The target is an anti-anti-sigma regulatory factor (an antagonist of an anti-sigma factor) from Legionellaceae. The binder is a nanobody, and its site takes in several target strands and the loop near the C-terminus.

Target sequence: MSISVKYFDNNILIKISGAFNTVTSLHAQPIFNELTEHIDRNIIIDLSKATRIDTSGIGALVFLFKRLRMAGYALELIGLHGQPLRKLKSLGLNQTMLIHPIV

Starting nanobody: QVQLQESGGGLVQAGGSLRLSCAASGTTFSRYGFGWYRQAPGKERELVAGIPISSYAYYADSVKSRFTISRDNAKNTVYLQMNSLKPEDTAVYYCAAISRGYTEYNYWGQGTQVTVSS

A model of the two together, with the target as the first chain:
Amino acid sequence: MSISVKYFDNNILIKISGAFNTVTSLHAQPIFNELTEHIDRNIIIDLSKATRIDTSGIGALVFLFKRLRMAGYALELIGLHGQPLRKLKSLGLNQTMLIHPIV
Amino acid sequence: QVQLQESGGGLVQAGGSLRLSCAASGTTFSRYGFGWYRQAPGKERELVAGIPISSYAYYADSVKSRFTISRDNAKNTVYLQMNSLKPEDTAVYYCAAISRGYTEYNYWGQGTQVTVSS
Repeated sequence: MSISVKYFDNNILIKISGAFNTVTSLHAQPIFNELTEHIDRNIIIDLSKATRIDTSGIGALVFLFKRLRMAGYALELIGLHGQPLRKLKSLGLNQTMLIHPIV
Repeated sequence: QVQLQESGGGLVQAGGSLRLSCAASGTTFSRYGFGWYRQAPGKERELVAGIPISSYAYYADSVKSRFTISRDNAKNTVYLQMNSLKPEDTAVYYCAAISRGYTEYNYWGQGTQVTVSS
């Protein structure tokens, strides 16, 4: 799993590759904590290269979403397909997060 | 309910350019993410480019560097600039919109034909 962060004019882009599980969620947590200390723009997470997401990864996304919402900003998920898309749909998270699937 | 109308399709020679437009009406444009899809005869509809509310554009690998999606919130219009067109780009191009609560694009235009001659 790799995670990268890029800043754009009005957005922050986070790219997640590979499995987003308990181990990789621990690596993501300090990054998400730092990003949520001074929230000044929307965040986009690109999951096009994400292969799996488990409940720990979902919990990390929900944590980030709640912090952004409290500051008046949005979390958008792009490139969703396969298991990560099915997991998010099965949990009803499309009702709280803005999701842009490949198909 | 958002309504989408595509325009700008046509016949063009390989290597040429076209700009597609998608006019949106009937609701608040800024609350939607948009995408362009295409469907060639006998093939499944495929995503070409997407632009979420945050205006971060993303593309299918087959069109990266050649196509550019953009949105103009003042004109309620989404654009697809298509450069260096190839015969393989021949398809009906559809504009689509997605809002909160959906995991698939849930509003679709009627489509515009793009034909690239060899």

Numbering is sequential along each chain, not an antibody scheme. At the start, the binder's CDR2 hydrogen-bonds to target Glu76 and covers target Leu13, Ile44 and Ile78. CDR3 and the framework meet the target mainly between Asn94 and Ile102. All structures and binding outcomes here come from a model, not from measurement.

## Design 1

Q: What happens when binder proline 52 goes to threonine, isoleucine 53 to tryptophan and threonine 103 to valine?

A: Computed binding goes up, and this becomes the working design. Unlike proline, binder Thr52 has a hydroxyl, and it hydrogen-bonds to target Glu76. The larger Trp53 extends packing from target Leu98 to Ile99 and His100. Binder Val103 trades target Lys89 for the nonpolar Ile99. The three replacements come together, so none can claim the gain alone.

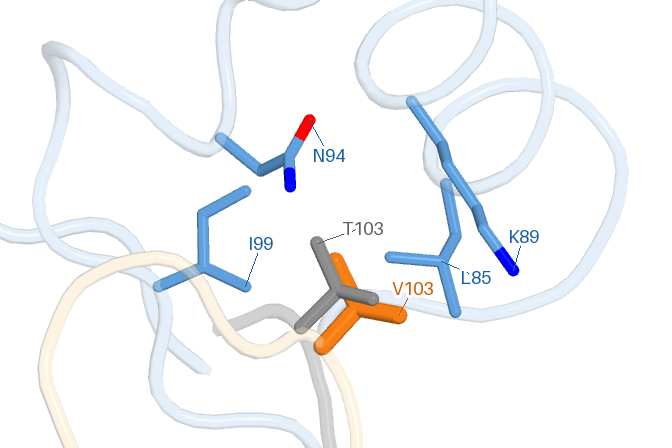
Binder threonine 103 (gray) to valine (orange), with target Leu85, Lys89, Asn94 and Ile99 in blue. Each close-up shows one of several predicted models, with close polar atoms joined by dashes; some don't hold up in repeat predictions, and the text doesn't count them.

## Design 2

Q: How does the binder fare with glycine 33 to arginine, tyrosine 58 to aspartate and arginine 100 to histidine?

A: It is a poorer predicted binder. Binder Tyr58 lay against target Ile78 and His100, whereas Asp58 touches only target Val103. The new arginine and histidine both hydrogen-bond to target backbone, but this may not repay the lost aromatic packing.

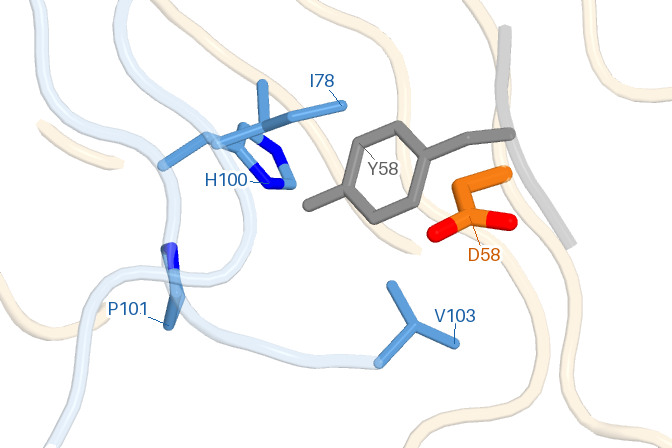
Binder tyrosine 58 to aspartate, with target Ile78, His100, Pro101 and Val103.

## Design 3

Q: What does binder glycine 33 to alanine do?

A: Predicted affinity is about unchanged, and glycine stays. The added methyl rests on target His100, which glycine only grazed, while binder Thr52 loses its contact with that residue. The effects may cancel.

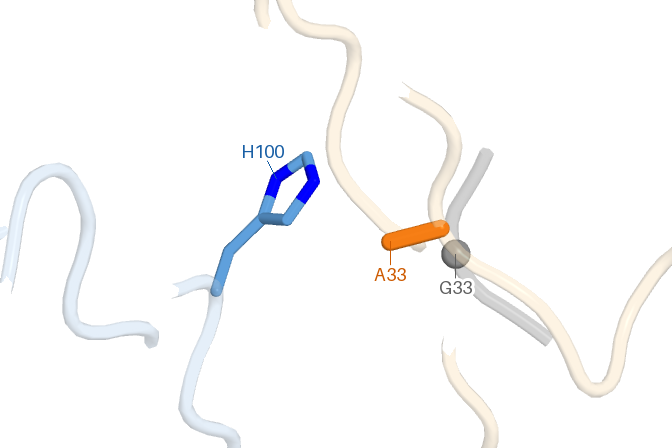
Binder glycine 33 to alanine, with target His100.

## Design 4

Q: What about binder glycine 33 to glutamate, glycine 50 to aspartate and glycine 101 to leucine?

A: Computed binding drops sharply, and the model cannot place the binder reliably. Binder Gly33 and Gly50 sat at the edge of target His100, and the Gly101 backbone bonded to target Asn94 and Gln95. Side chains here may crowd the interface or bury charge.

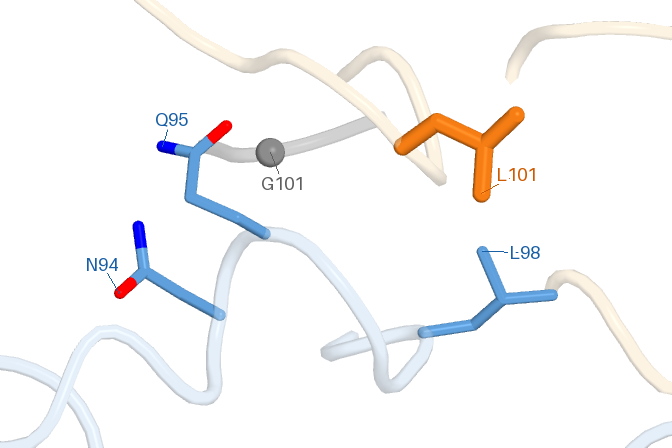
Binder glycine 101 to leucine, laid onto the earlier pose, with target Asn94, Gln95 and Leu98.

## Design 5

Q: How does binder glycine 33 to histidine compare?

A: It is far inferior by the score, with no trustworthy bound structure. Since alanine is tolerated and every design with a larger residue here loses ground, space beside target His100 is probably limited.

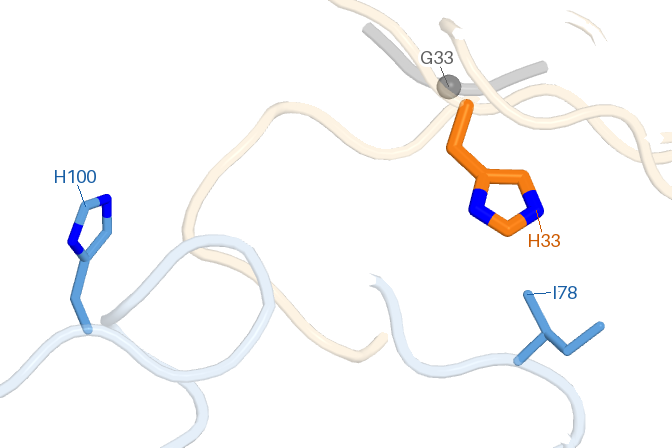
Binder glycine 33 to histidine, with target Ile78 and His100.

## Design 6

Q: What follows from binder threonine 52 to serine, arginine 100 to isoleucine and tyrosine 105 to valine?

A: Predicted affinity falls steeply. Between them, the old residues touched target Glu76, Leu98, His100 and Pro101. Serine keeps a hydroxyl, but the complex is too uncertain to show which contacts survive or which replacement is responsible.

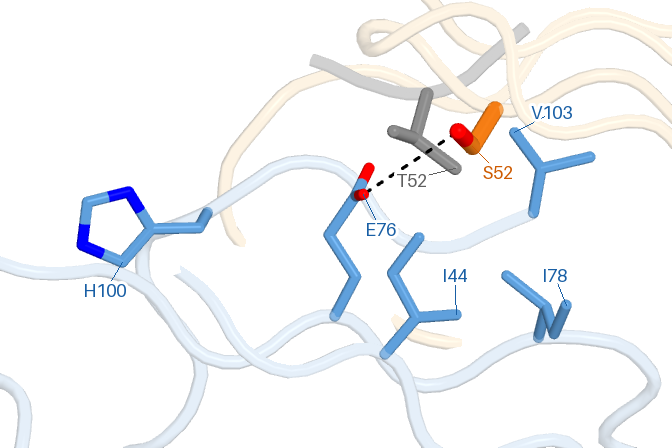
Binder threonine 52 to serine, with target Ile44, Glu76, Ile78 and His100.

## Design 7

Q: What does binder threonine 52 to asparagine do on its own?

A: The design is much less likely to bind, by the model, and finds no settled position. Threonine both hydrogen-bonded to target Glu76 and packed against it. Asparagine can also donate hydrogen bonds, so its longer reach and different shape may be the problem.

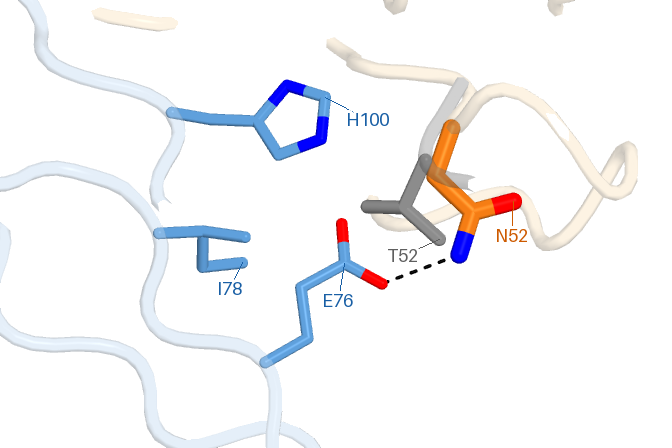
Binder threonine 52 to asparagine, with target Glu76, Ile78 and His100.

## Design 8

Q: What comes of binder tryptophan 53 to threonine, glycine 101 to histidine and tyrosine 105 to arginine?

A: Computed binding goes down, and the binder shifts. Its Thr53 adds a hydrogen bond to target Glu76 but gives up tryptophan's packing on target Leu98, Ile99 and His100. Neither binder His101 nor Arg105 holds a lasting contact. A small polar residue probably covers this largely nonpolar patch poorly.

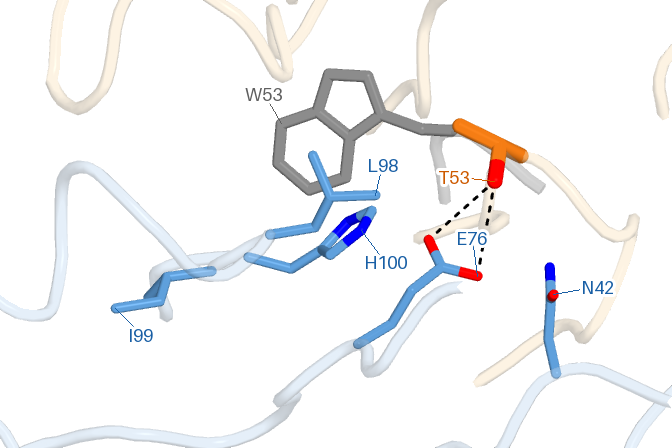
Binder tryptophan 53 to threonine, with target Glu76, Leu98, Ile99 and His100.

## Design 9

Q: How does the binder respond to serine 54 to glycine, tyrosine 56 to alanine and arginine 100 to isoleucine?

A: It is a far poorer predicted binder, with no dependable placement. The replacements remove a hydroxyl that bonded to target Glu76 and a ring that covered target Leu13, Ile44 and Ile78. Either loss could matter, as could the change beside target Leu98.

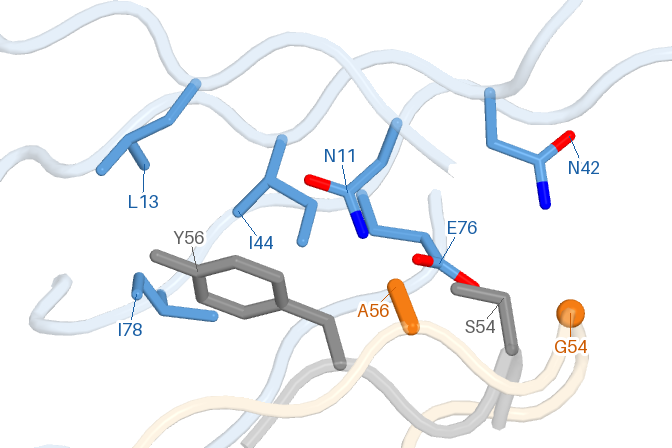
Binder tyrosine 56 to alanine and serine 54 to glycine, with target Leu13, Ile44, Glu76 and Ile78.

## Design 10

Q: What is the effect of binder tyrosine 105 to asparagine?

A: Predicted affinity rises greatly, and Asn105 joins the working design. The tyrosine touched target His100 and Pro101, while asparagine has no stable partner. Elsewhere, binder Tyr37 gains packing and a hydrogen bond with target Val103, and binder Ile98 reaches target His100, though some other contacts lapse. Removing the ring may let the target's tail settle against the framework.

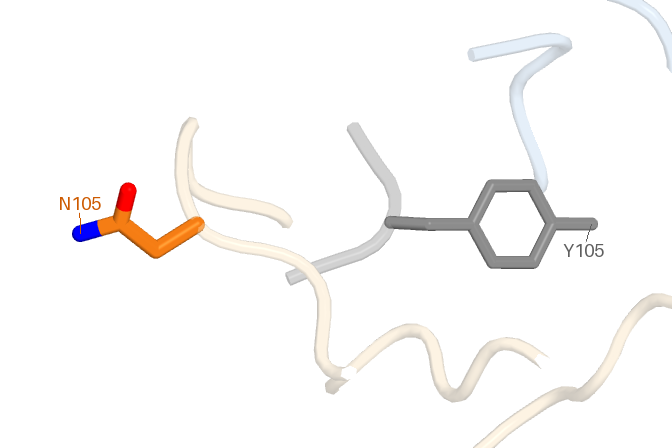
Binder tyrosine 105 to asparagine, with the old binder laid onto the new pose and no target residue close enough to draw.

## Design 11

Q: What about binder threonine 52 to asparagine, serine 54 to tyrosine and tyrosine 58 to arginine?

A: Computed binding goes far down, leaving no reliable complex. Both small binder residues that bonded to target Glu76 grow, and the ring on target Ile78 and His100 disappears. Design 7 suggests that Asn52 could be enough to cause this.

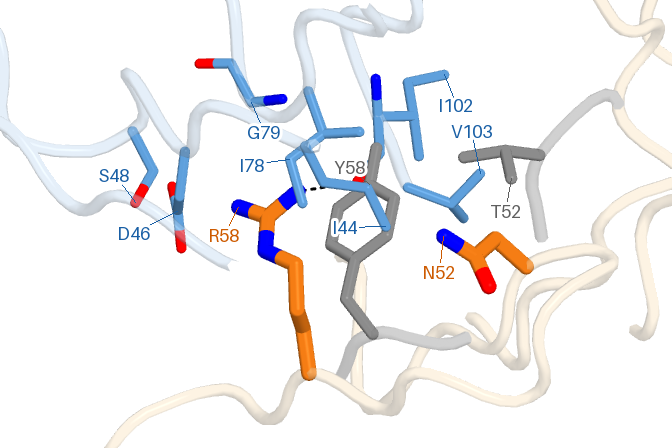
Binder tyrosine 58 to arginine and threonine 52 to asparagine, with target Ile44, Asp46, Ile78 and Ile102.

## Design 12

Q: What happens on returning binder threonine 52 to proline, tryptophan 53 to isoleucine and asparagine 105 to tyrosine?

A: The result is far inferior by the score. Binder Pro52 cannot hydrogen-bond to target Glu76, Ile53 packs only against target Leu98, and Tyr105 is back on target Pro101. Several hydrogen bonds to target His100 also vanish. This agrees with designs 1 and 10.

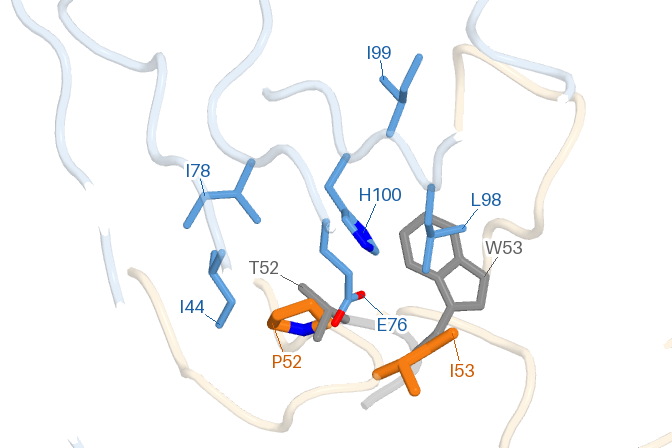
Binder tryptophan 53 to isoleucine and threonine 52 to proline, with target Glu76, Leu98, Ile99 and His100.

## Design 13

Q: How do binder glycine 33 to proline, glycine 35 to arginine and tyrosine 58 to valine fare?

A: Predicted affinity falls a long way, and the binding position is uncertain. Both glycines lay close to target His100, where a rigid proline or long arginine may not fit. Valine also lacks tyrosine's reach across target Ile78 and His100.

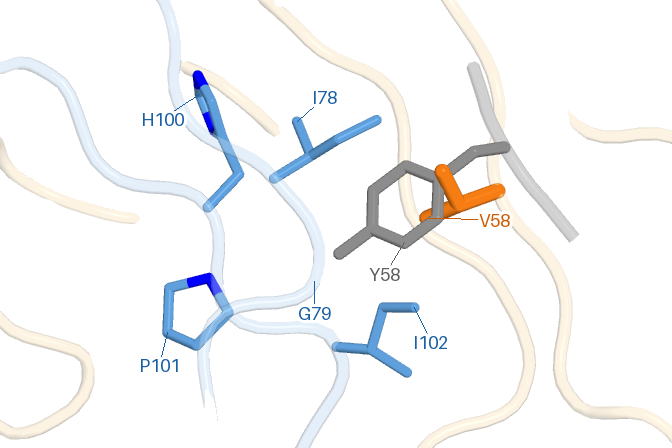
Binder tyrosine 58 to valine, with target Ile78, Gly79, His100 and Pro101.

## Design 14

Q: What follows from binder phenylalanine 34 to asparagine, tyrosine 58 to histidine and tyrosine 102 to methionine?

A: This is a better predicted binder and becomes the working design. Binder Asn34 keeps the backbone bond to target His100, and His58 still lays a ring on target Ile78 and His100. Binder Tyr102 touched target Lys89, Asn94, Pro101 and Val103, yet Met102 has no persistent contact. Binder Tyr37, Ser54 and Tyr56 gain some packing, but the contacts do not clearly explain the improvement.

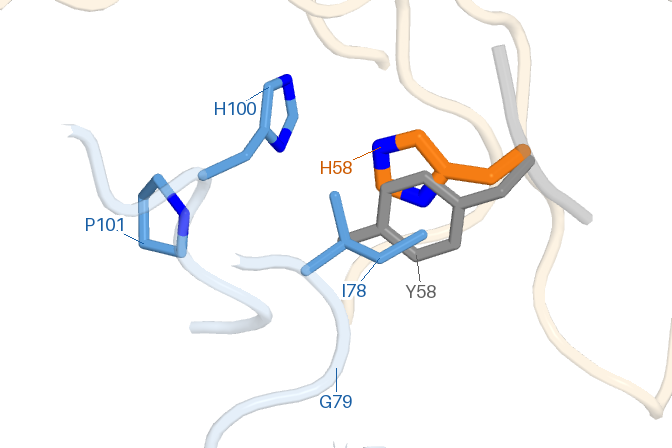
Binder tyrosine 58 to histidine, with target Ile78, Gly79, His100 and Pro101.

## Design 15

Q: What does returning only binder methionine 102 to tyrosine do?

A: Computed binding goes down sharply. The tyrosine merely brushes target Asn94, while binder Tyr37 loses target Val103 and binder Ser54 loses target Asn42. Methionine therefore matters in this setting, perhaps through the shape of CDR3.

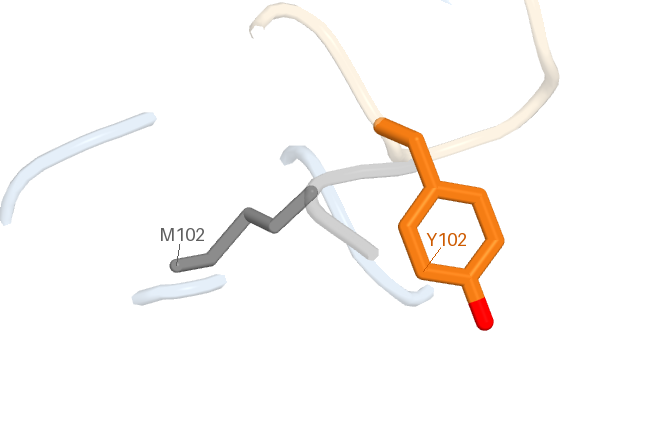
Binder methionine 102 to tyrosine, with the old binder laid onto the new pose and no target residue near enough to show.

## Design 16

Q: How does binder threonine 52 to tryptophan compare?

A: By the model it is far less likely to bind, and no convincing complex emerges. Tryptophan removes the hydroxyl that met target Glu76 and is probably too bulky for the space.

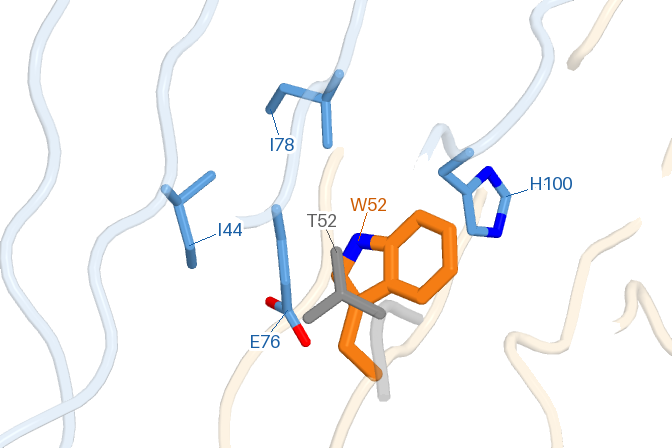
Binder threonine 52 to tryptophan, laid onto the earlier pose, with target Ile44, Glu76, Ile78 and His100.

## Design 17

Q: What comes of binder isoleucine 51 to lysine, serine 54 to isoleucine and tyrosine 56 to leucine?

A: Predicted affinity falls heavily, with no secure placement. Isoleucine cannot replace serine's side-chain bond to target Glu76, and leucine offers less surface to target Leu13, Ile44 and Ile78. Binder Ile51 hardly met the target, so lysine there may instead disturb the nanobody's own packing.

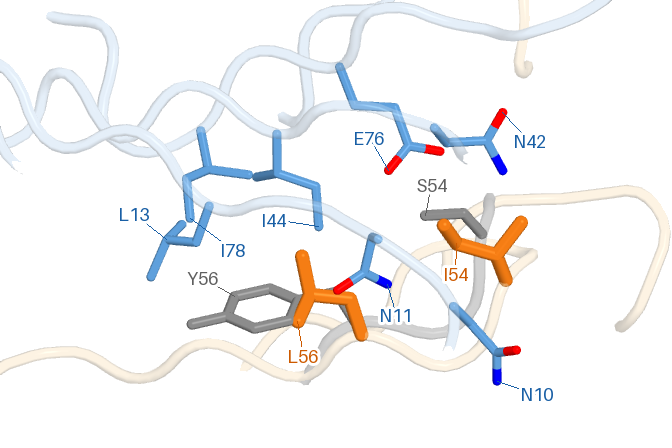
Binder serine 54 to isoleucine and tyrosine 56 to leucine, laid onto the earlier pose, with target Leu13, Ile44, Glu76 and Ile78.

## Design 18

Q: What about binder tryptophan 53 to isoleucine, methionine 102 to tyrosine and asparagine 105 to tyrosine?

A: The design is inferior by the score. Binder Ile53 loses packing on target Glu76 and Ile99. Binder Tyr105 returns to target Pro101, while binder Tyr37 loses its bond to that residue's backbone. The drop is smaller than with Tyr102 alone, so these effects do not seem to simply add.

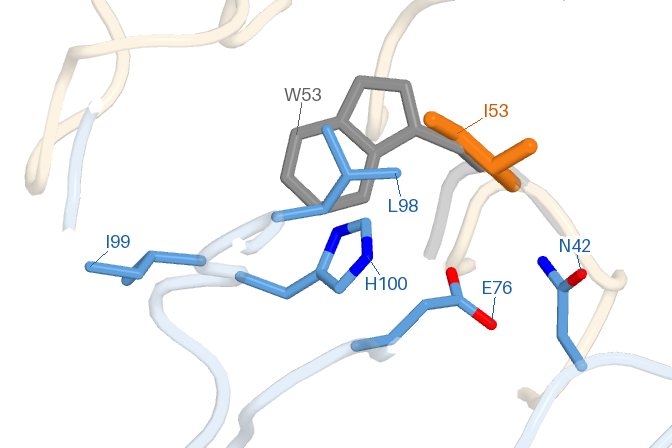
Binder tryptophan 53 to isoleucine, with target Glu76, Leu98, Ile99 and His100.

## Design 19

Q: How does the binder fare with glycine 35 to alanine, isoleucine 98 to phenylalanine and arginine 100 to leucine?

A: It is a much poorer predicted binder, and its position is unresolved. The old residues lay by target His100, Pro101 and Leu98, respectively. Extra bulk at binder positions 35 and 98 may crowd this loop, though no replacement is isolated.

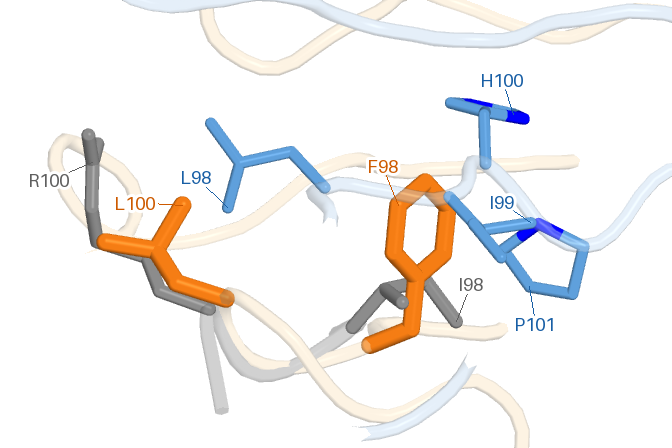
Binder isoleucine 98 to phenylalanine and arginine 100 to leucine, with target Leu98, Ile99, His100 and Pro101.

## What the target wants

Design 14 is the best overall, with computed binding far above the start. It carries Asn34, Thr52, Trp53, His58, Met102, Val103 and Asn105, and its interface is modelled with confidence.

Final nanobody: QVQLQESGGGLVQAGGSLRLSCAASGTTFSRYGNGWYRQAPGKERELVAGITWSSYAHYADSVKSRFTISRDNAKNTVYLQMNSLKPEDTAVYYCAAISRGMVENNYWGQGTQVTVSS

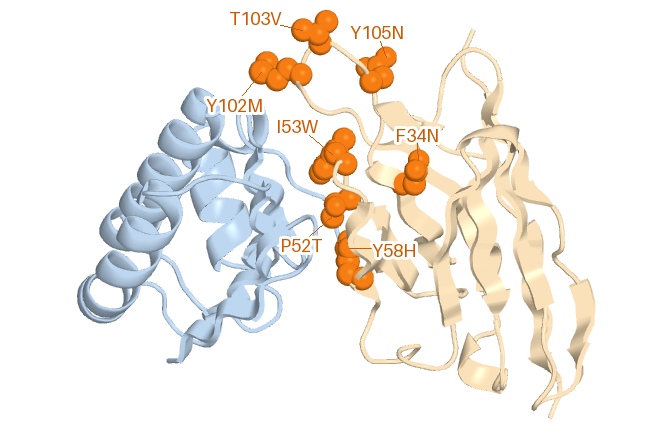
The whole final complex, with the target pale blue, the binder pale orange and side chains that differ from the start as orange spheres.

The predictions favor an interface carried by the binder's CDR2. Small hydroxyl residues, Thr52 and Ser54, hydrogen-bond to target Glu76. Rings cover the surrounding surface: binder Trp53 on target Leu98 to His100, binder Tyr56 on target Leu13, Ile44 and Ile78, and histidine or tyrosine at binder position 58 on target Ile78 and His100. Binder Tyr37, Leu47 and Ile98 hold the target's tail.

In CDR3, the model prefers Met102 and Asn105 to tyrosines, although neither keeps a direct contact. It disfavors larger residues at binder position 52 and the residues tried beyond alanine's size at 33. On the weaker evidence of combined replacements, it also argues against filling in binder glycines 35, 50 and 101 or stripping CDR2 of its rings.